# Designing a minibinder for nucleoid-associated protein LL0120

The target is nucleoid-associated protein LL0120 from Lactococcus lactis subsp. lactis.

Target sequence: MMNMQSMMKQAQKLQKQMQVSQEEIANTTFVGKSAQDLVTVEFSGDRTLKSLDIKPDVIDPEDPETLQDMVTDAVNDALSQIEKVTEQKLGKFTKGLPF

Starting binder: SEEEAKEVVEINKKEPELIGRLALLLVQALDDEEAERMMVDLVKKVAKKDPKIRKELIKEMKKFYDMLVRYLGGIEKYKEMIRKLKKVIEEVEN

Computed backbone of the complex, before any changes:
Amino acid sequence: MMNMQSMMKQAQKLQKQMQVSQEEIANTTFVGKSAQDLVTVEFSGDRTLKSLDIKPDVIDPEDPETLQDMVTDAVNDALSQIEKVTEQKLGKFTKGLPF
Amino acid sequence: SEEEAKEVVEINKKEPELIGRLALLLVQALDDEEAERMMVDLVKKVAKKDPKIRKELIKEMKKFYDMLVRYLGGIEKYKEMIRKLKKVIEEVEN
Repeated sequence: MMNMQSMMKQAQKLQKQMQVSQEEIANTTFVGKSAQDLVTVEFSGDRTLKSLDIKPDVIDPEDPETLQDMVTDAVNDALSQIEKVTEQKLGKFTKGLPF
Repeated sequence: SEEEAKEVVEINKKEPELIGRLALLLVQALDDEEAERMMVDLVKKVAKKDPKIRKELIKEMKKFYDMLVRYLGGIEKYKEMIRKLKKVIEEVEN
């Protein structure tokens, strides 16, 4: 059984690594796109929306639902990428105590 | 155990910043029922020994809770761990 001081020092190293990973994620730009690239969004890894680009071809006052769907698709595409990267980089810090 | 709780109090006297690491160890223990039981018991015992340590533990556990919710809260396999941590925070606060 590892003693408490050794475990806490080991956790200190992991905590520093976790902070580095969080900063890397927050400084990464994730690009989400709709079909045919008609709507493009950019998010930072901390889930801040940085930009939204909508091509005029999708802007139709008589059909607002198509634009709404494409914006939704682009946003969800970006958020899905953030989720995958976040789990890859941060998920390991939630596991593996040697008790 | 009472011996481990005494060890944590002594470590805190020498290096107060190490209390945040106890919170991380708790988070890592929530993945296993036996480790969870042991760490929750330890955290509660440590919190009862010193009001200053109790306050810092609550602060650090809340910091990890906020991080887990923000970054992992949408992922199903982490939801139970997040709920368990919230419960421990509430129990230590009371």

All structures and binding outcomes here are predictions, untested by experiment.

## Candidate 1

Q: The starting binder is the first template, meaning the best design so far. What happens on changing its R to Q at position 70, L to N at position 72 and I to R at position 75?

A: The changes are predicted to destabilize the complex greatly. In the template, R70 hydrogen-bonds through its backbone to target R47, while L72 and I75 together cover target E83, T86 and E87. Polar replacements may spoil that packing, though the candidate cannot be placed reliably. The template stays.

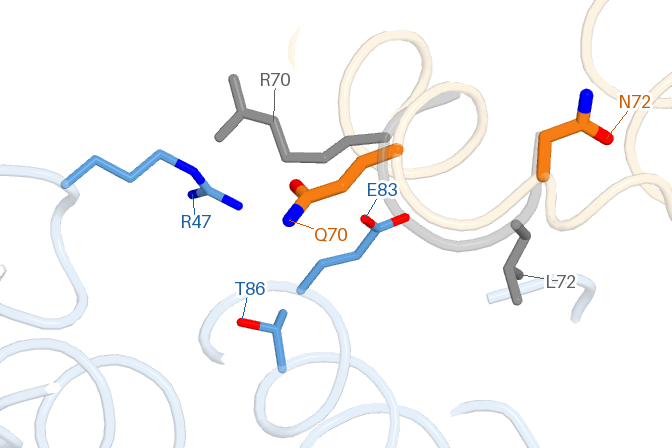
R to Q at position 70 and L to N at position 72 near target R47, E83 and T86, with the old binder overlaid on the new pose (old side chains gray, new orange, target blue). Dashes in these pictures mark polar contacts in a single prediction; the text counts only contacts that most of the models share.

## Candidate 2

Q: What follows from I to N at position 11, L to W at position 24 and Y to D at position 71?

A: This set is predicted to destabilize the complex and is dropped. Binder I11 originally touches target Q5, L24 meets target A11, L14 and Q15, and Y71 rests on target T86 and L90. The new arrangement is uncertain, but tryptophan may crowd its site and aspartate may repel target D46.

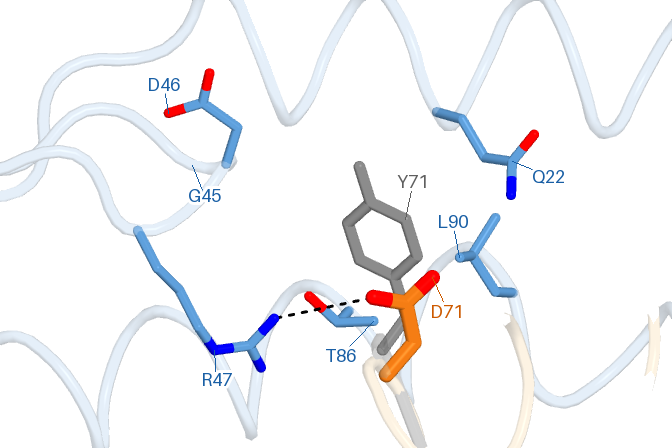
Y to D at position 71, with target D46, T86 and L90.

## Candidate 3

Q: How about E to Y at position 4, Q to F at position 28 and I to N at position 75?

A: Strong destabilization is predicted, so the template stands. Its E4 touches target M4, Q28 hydrogen-bonds to the backbone of target F93, and I75 lies against target E83 and E87. No dependable structure emerges, but phenylalanine's side chain cannot supply that hydrogen bond, which is one possible cost.

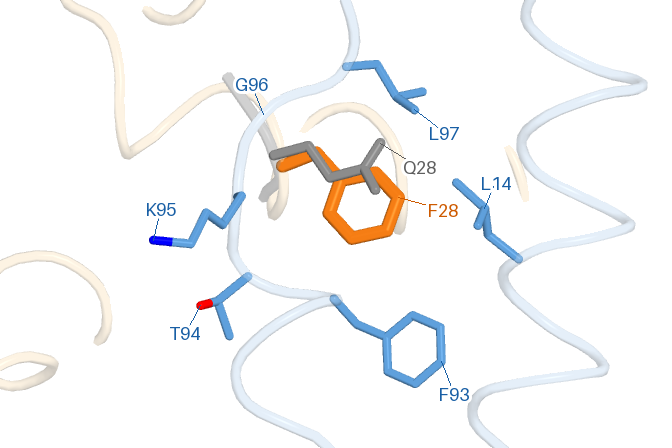
Q to F at position 28, with target L14, F93 and L97.

## Candidate 4

Q: What comes of A to E at position 35, L to Q at position 72 and I to H at position 75?

A: Together they are predicted to destabilize the complex severely, and none is kept. Binder A35 only grazes target F99, whereas L72 and I75 sit against the target helix around E87. Losing nonpolar surface could be responsible, although the new contacts are unresolved.

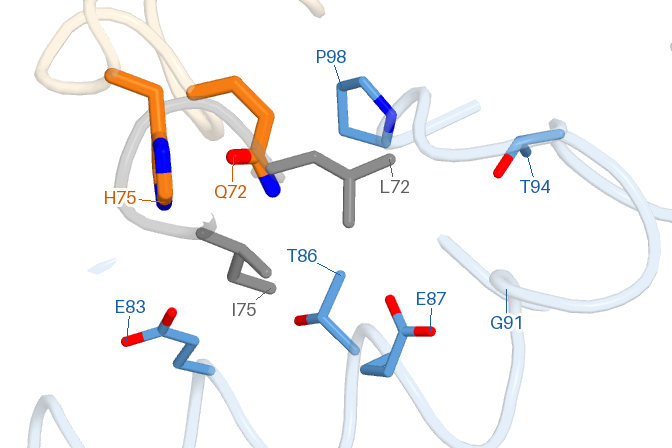
L to Q at position 72 and I to H at position 75, with target E83, T86 and E87.

## Candidate 5

Q: What is the effect of E to I at position 7, D to Y at position 31 and Y to L at position 71?

A: The combination is predicted to destabilize the complex and is set aside. In the template, E7 contacts target M4, D31 brushes target T94 and K95, and Y71 reaches target T86 and L90. Leucine may lack that reach, but the modelled placement is too doubtful to tell.

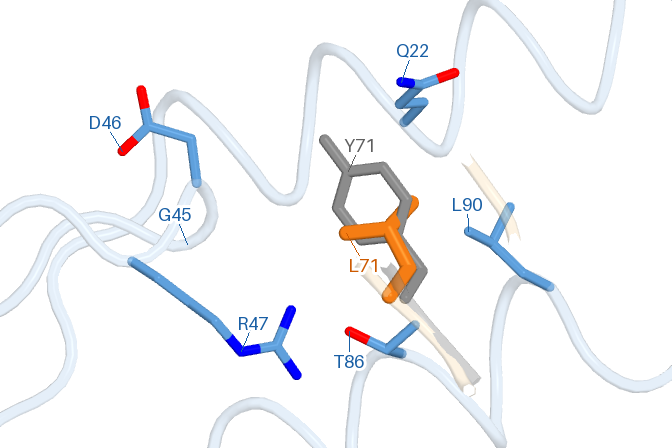
Y to L at position 71, with target D46, T86 and L90.

## Candidate 6

Q: How does the binder fare with V to F at position 8, L to I at position 24 and Y to K at position 78?

A: These changes are predicted to destabilize the complex, leaving the template in place. Its V8 meets target M4, L24 lies beside target L14, and Y78 hydrogen-bonds to target E87. Altered shapes and the lost tyrosine might loosen the fit, but no reliable new contacts are available.

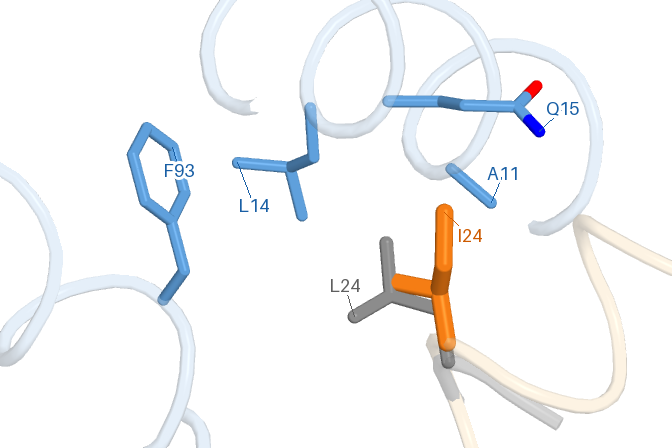
L to I at position 24, with target A11, L14 and Q15.

## Candidate 7

Q: What does Y to S at position 78 do alone?

A: It is predicted to destabilize the complex, so tyrosine stays. Besides its hydrogen bond, binder Y78 lies across target E87, G91 and T94. The candidate's binding mode is uncertain, but serine is probably too short to cover the helix surface that glycine leaves open.

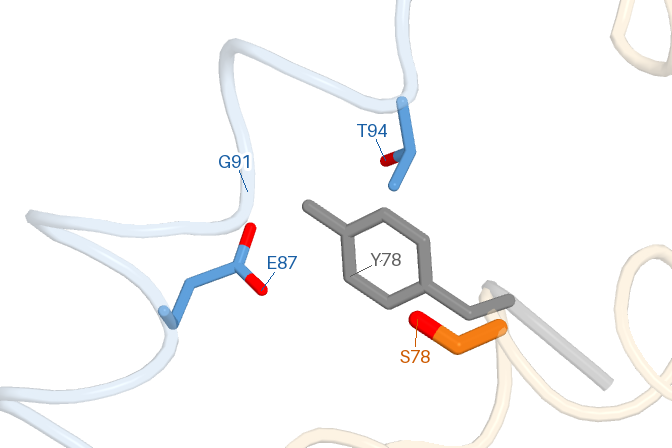
Y to S at position 78, with target E87, G91 and T94.

## Candidate 8

Q: What happens with M to F at position 38?

A: The change is predicted to stabilize the complex, and this candidate becomes the template. Binder M38 has no consistent partner, whereas F38 rests against target F99, suggesting useful aromatic packing in this setting. Elsewhere, binder V8 gains contact with target M8, L18 reaches target K9, and E15 hydrogen-bonds to target Q5, so the benefit may be partly indirect.

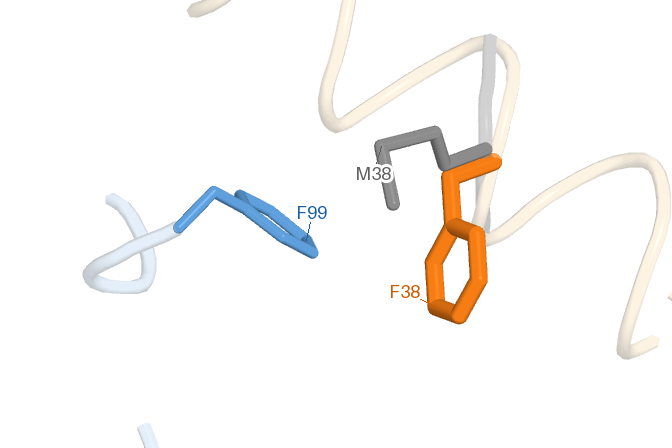
M to F at position 38, with target F99.

## Candidate 9

Q: What about E to L at position 4, Q to R at position 28 and I to F at position 75?

A: The trio is predicted to destabilize the complex and is discarded. Binder L4 settles against target M4, which E4 only skims, and F75 keeps isoleucine's partners. R28 retains the bond to target F93 and adds others to the backbone of target K95 and G96. However, binder V8 and I11 lose target M8, and E15 loses its bond to target Q5. Those distant losses may outweigh the local gains.

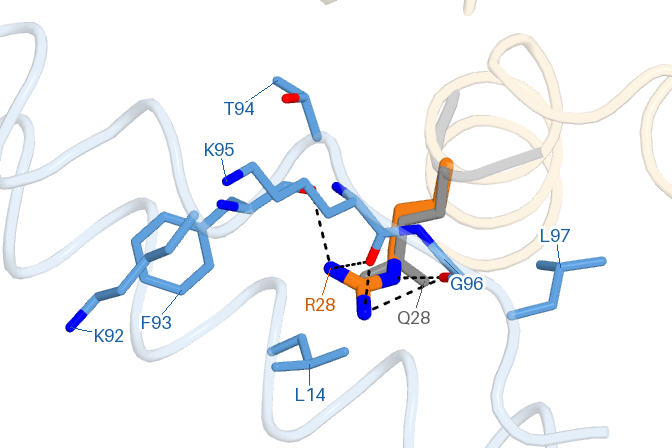
Q to R at position 28, with target F93, K95 and G96.

## Candidate 10

Q: What results from E to Y at position 15, Q to F at position 28 and F to E at position 38?

A: A large destabilization is predicted, and the template is retained. Its E15 hydrogen-bonds to target Q5 and forms a salt bridge with target K9, Q28 bonds to target F93, and F38 touches target F99. Each replacement seems poorly suited to those roles, though the candidate has no trustworthy pose.

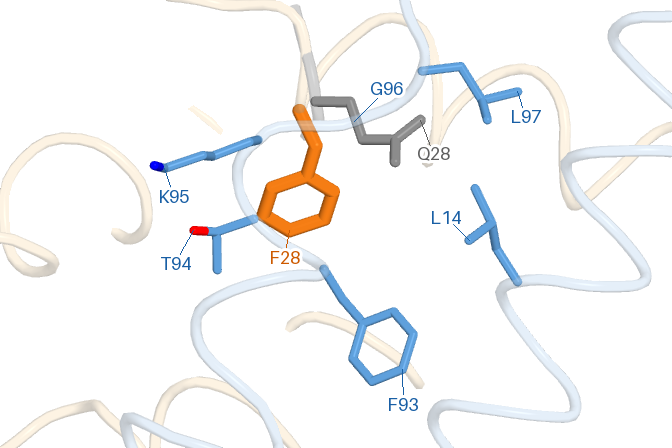
Q to F at position 28, with target F93, G96 and L97.

## Candidate 11

Q: How do N to L at position 12, R to G at position 21 and Y to R at position 71 play out?

A: They are predicted to stabilize the complex greatly, and all enter the template. Binder R71 keeps tyrosine's contacts with target T86 and L90, adding a salt bridge to target D46 and a hydrogen bond to the backbone of target G45. Arginine's long stem and charged tip appear to suit this mixed site.

Binder L12 reaches target M8, where N12 has no lasting contact. G21 gives up most of arginine's packing and its bond to target Q15, but may let the helices settle differently: binder E60 now bonds to target Q15, and the backbone of E17 to target Q12. No single change can take the credit.

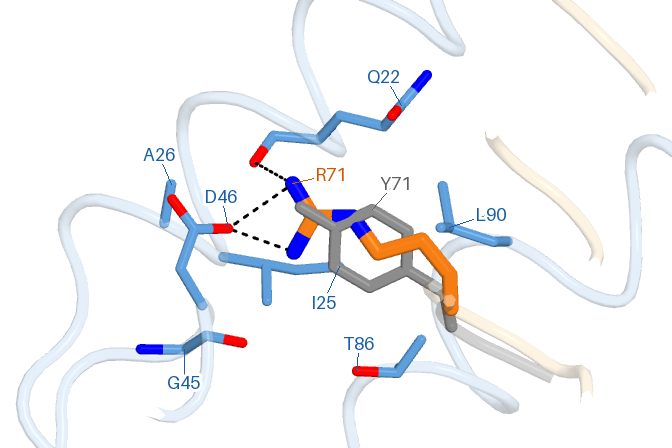
Y to R at position 71, with target G45, D46, T86 and L90.

## Candidate 12

Q: What does I to M at position 75 do?

A: Predicted stability is about the same, and the template keeps isoleucine. Both side chains lie against target E83 and E87, suggesting that either can cover the carbon stems of these glutamates.

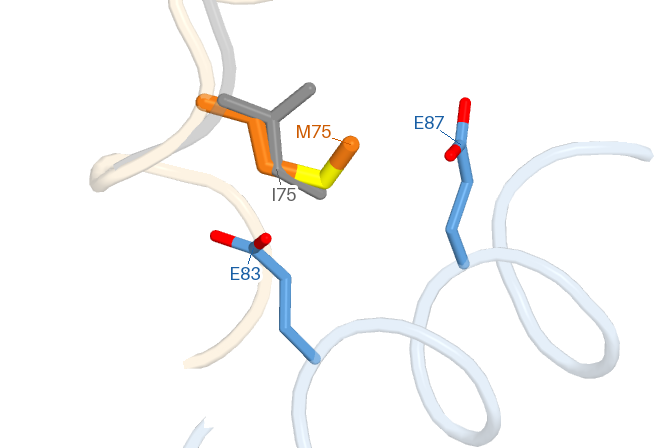
I to M at position 75, with target E83 and E87.

## Candidate 13

Q: And A to I at position 35?

A: This is predicted neither to stabilize nor to destabilize the complex appreciably, and is not adopted. Binder A35 already contacts target F99 in this template, so extra bulk finds no new partner. Elsewhere, a salt bridge forms with target K95 while one with target K9 disappears.

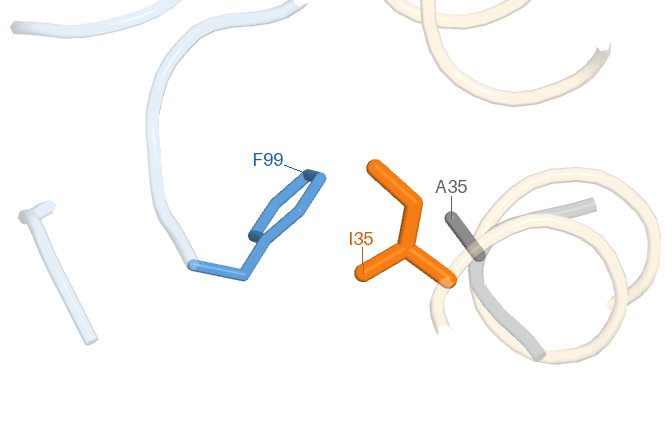
A to I at position 35, with target F99.

## Candidate 14

Q: What follows from L to V at position 25?

A: The complex is predicted to be about as stable as before, and leucine stays. Binder L25 touches target M7, M8 and A11, while the shorter valine reaches only M7. A new contact between binder M39 and target M4 may help compensate.

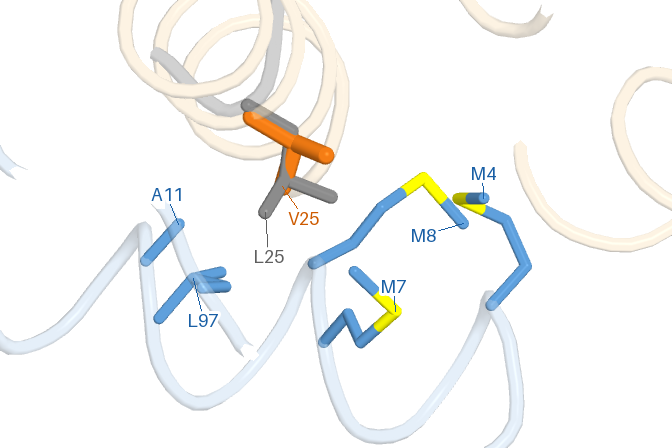
L to V at position 25, with target M7, M8 and A11.

## Candidate 15

Q: What happens with F to M at position 38, restoring the original residue?

A: Predicted stability hardly moves, and the template retains F38. Methionine loses the contact with target F99, but binder L25 picks it up. The ring's earlier advantage therefore seems to depend on the surrounding sequence.

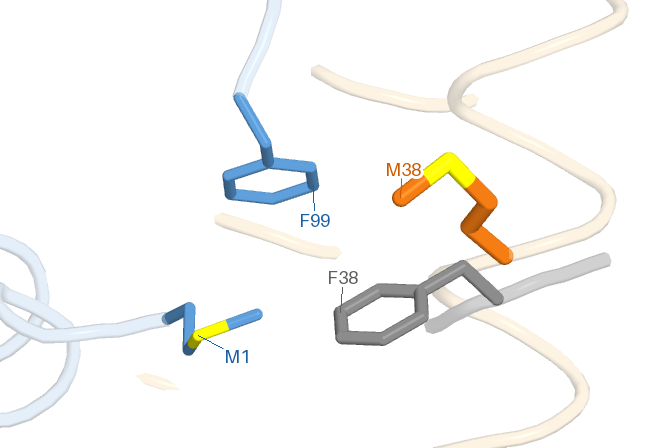
F to M at position 38, with target M1 and F99.

## Candidate 16

Q: What comes of D to S at position 31, D to H at position 50 and M to K at position 81?

A: The set is predicted to leave stability essentially unchanged and is not carried forward. Binder K81 preserves methionine's contact with target T94 and adds a bond to its backbone. S31 merely grazes target G96, and position 50 has no regular partner. Binder R71 loses its salt bridge to target D46, perhaps cancelling any gain.

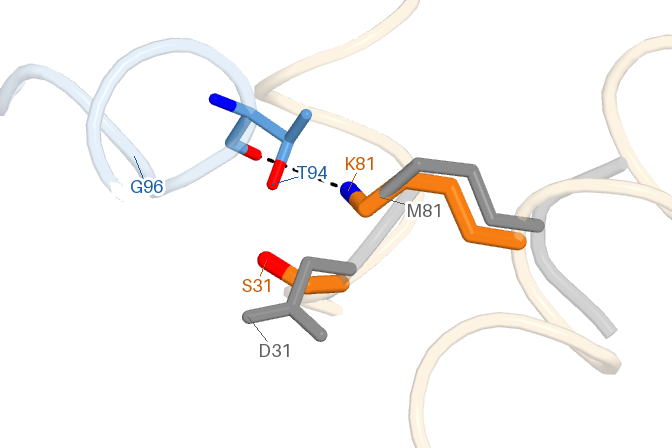
M to K at position 81 and D to S at position 31, with target T94 and G96.

## Candidate 17

Q: What is the effect of E to L at position 4, D to H at position 50 and N to S at position 94?

A: These changes are predicted to stabilize the complex and join the template. Binder E4 only brushes target M1, whereas L4 makes nonpolar contact with target M4. Positions 50 and 94 have no consistent target contact before or after. Leucine is thus a plausible contributor, but it is never tested alone and also appears in candidate 9, which fares worse than its template.

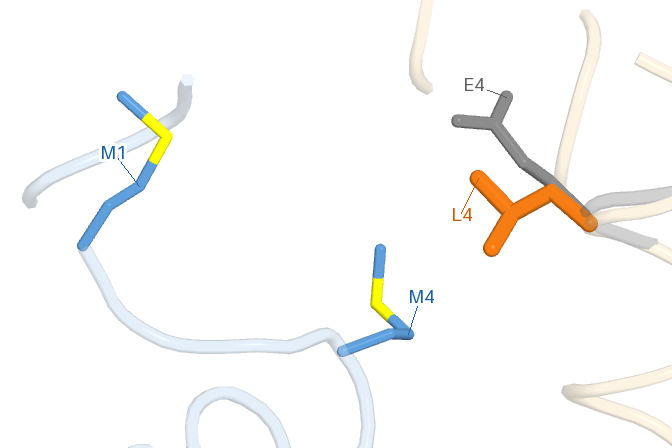
E to L at position 4, with target M1 and M4.

## What the target wants

Candidate 17 is the best design overall. It carries L4, L12, G21, F38, H50, R71 and S94, which together are predicted to stabilize the complex greatly relative to the start, with a confidently modelled interface.

Final binder: SEELAKEVVEILKKEPELIGGLALLLVQALDDEEAERFMVDLVKKVAKKHPKIRKELIKEMKKFYDMLVRRLGGIEKYKEMIRKLKKVIEEVES

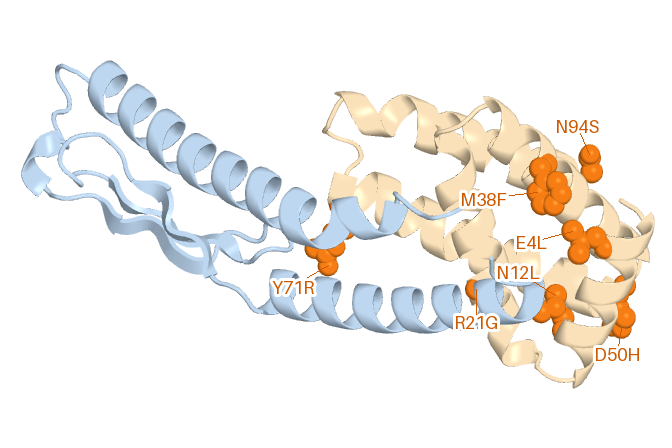
The final complex, with the target pale blue, the binder pale orange and side chains that differ from the start as orange spheres.

Along the target's methionine-rich helix from M4 to M18, the predictions favor nonpolar binder residues: L4, V8, I11, L18, L22, L24, L25, L42, F64 and M67. Binder E15 and E60 supply polar partners for target Q5, K9 and Q15. Glycine at binder position 21 is favored in combination with L12 and R71.

Near the target's tail, they favor binder Q28 bonding to the backbone of target F93, while an aromatic ring beside target F99 helps in one setting and is dispensable in another. Along target E83 to T94, they favor nonpolar binder residues at 72 and 75, a positive K77 and the large ring of Y78. Binder R71 combines packing there with a positive charge facing target D46.

The predictions argue against shrinking binder Y78 to serine. Less certainly, because these changes come in groups, they disfavor polar residues at 72 and 75, phenylalanine or arginine at 28, and aspartate or leucine at 71.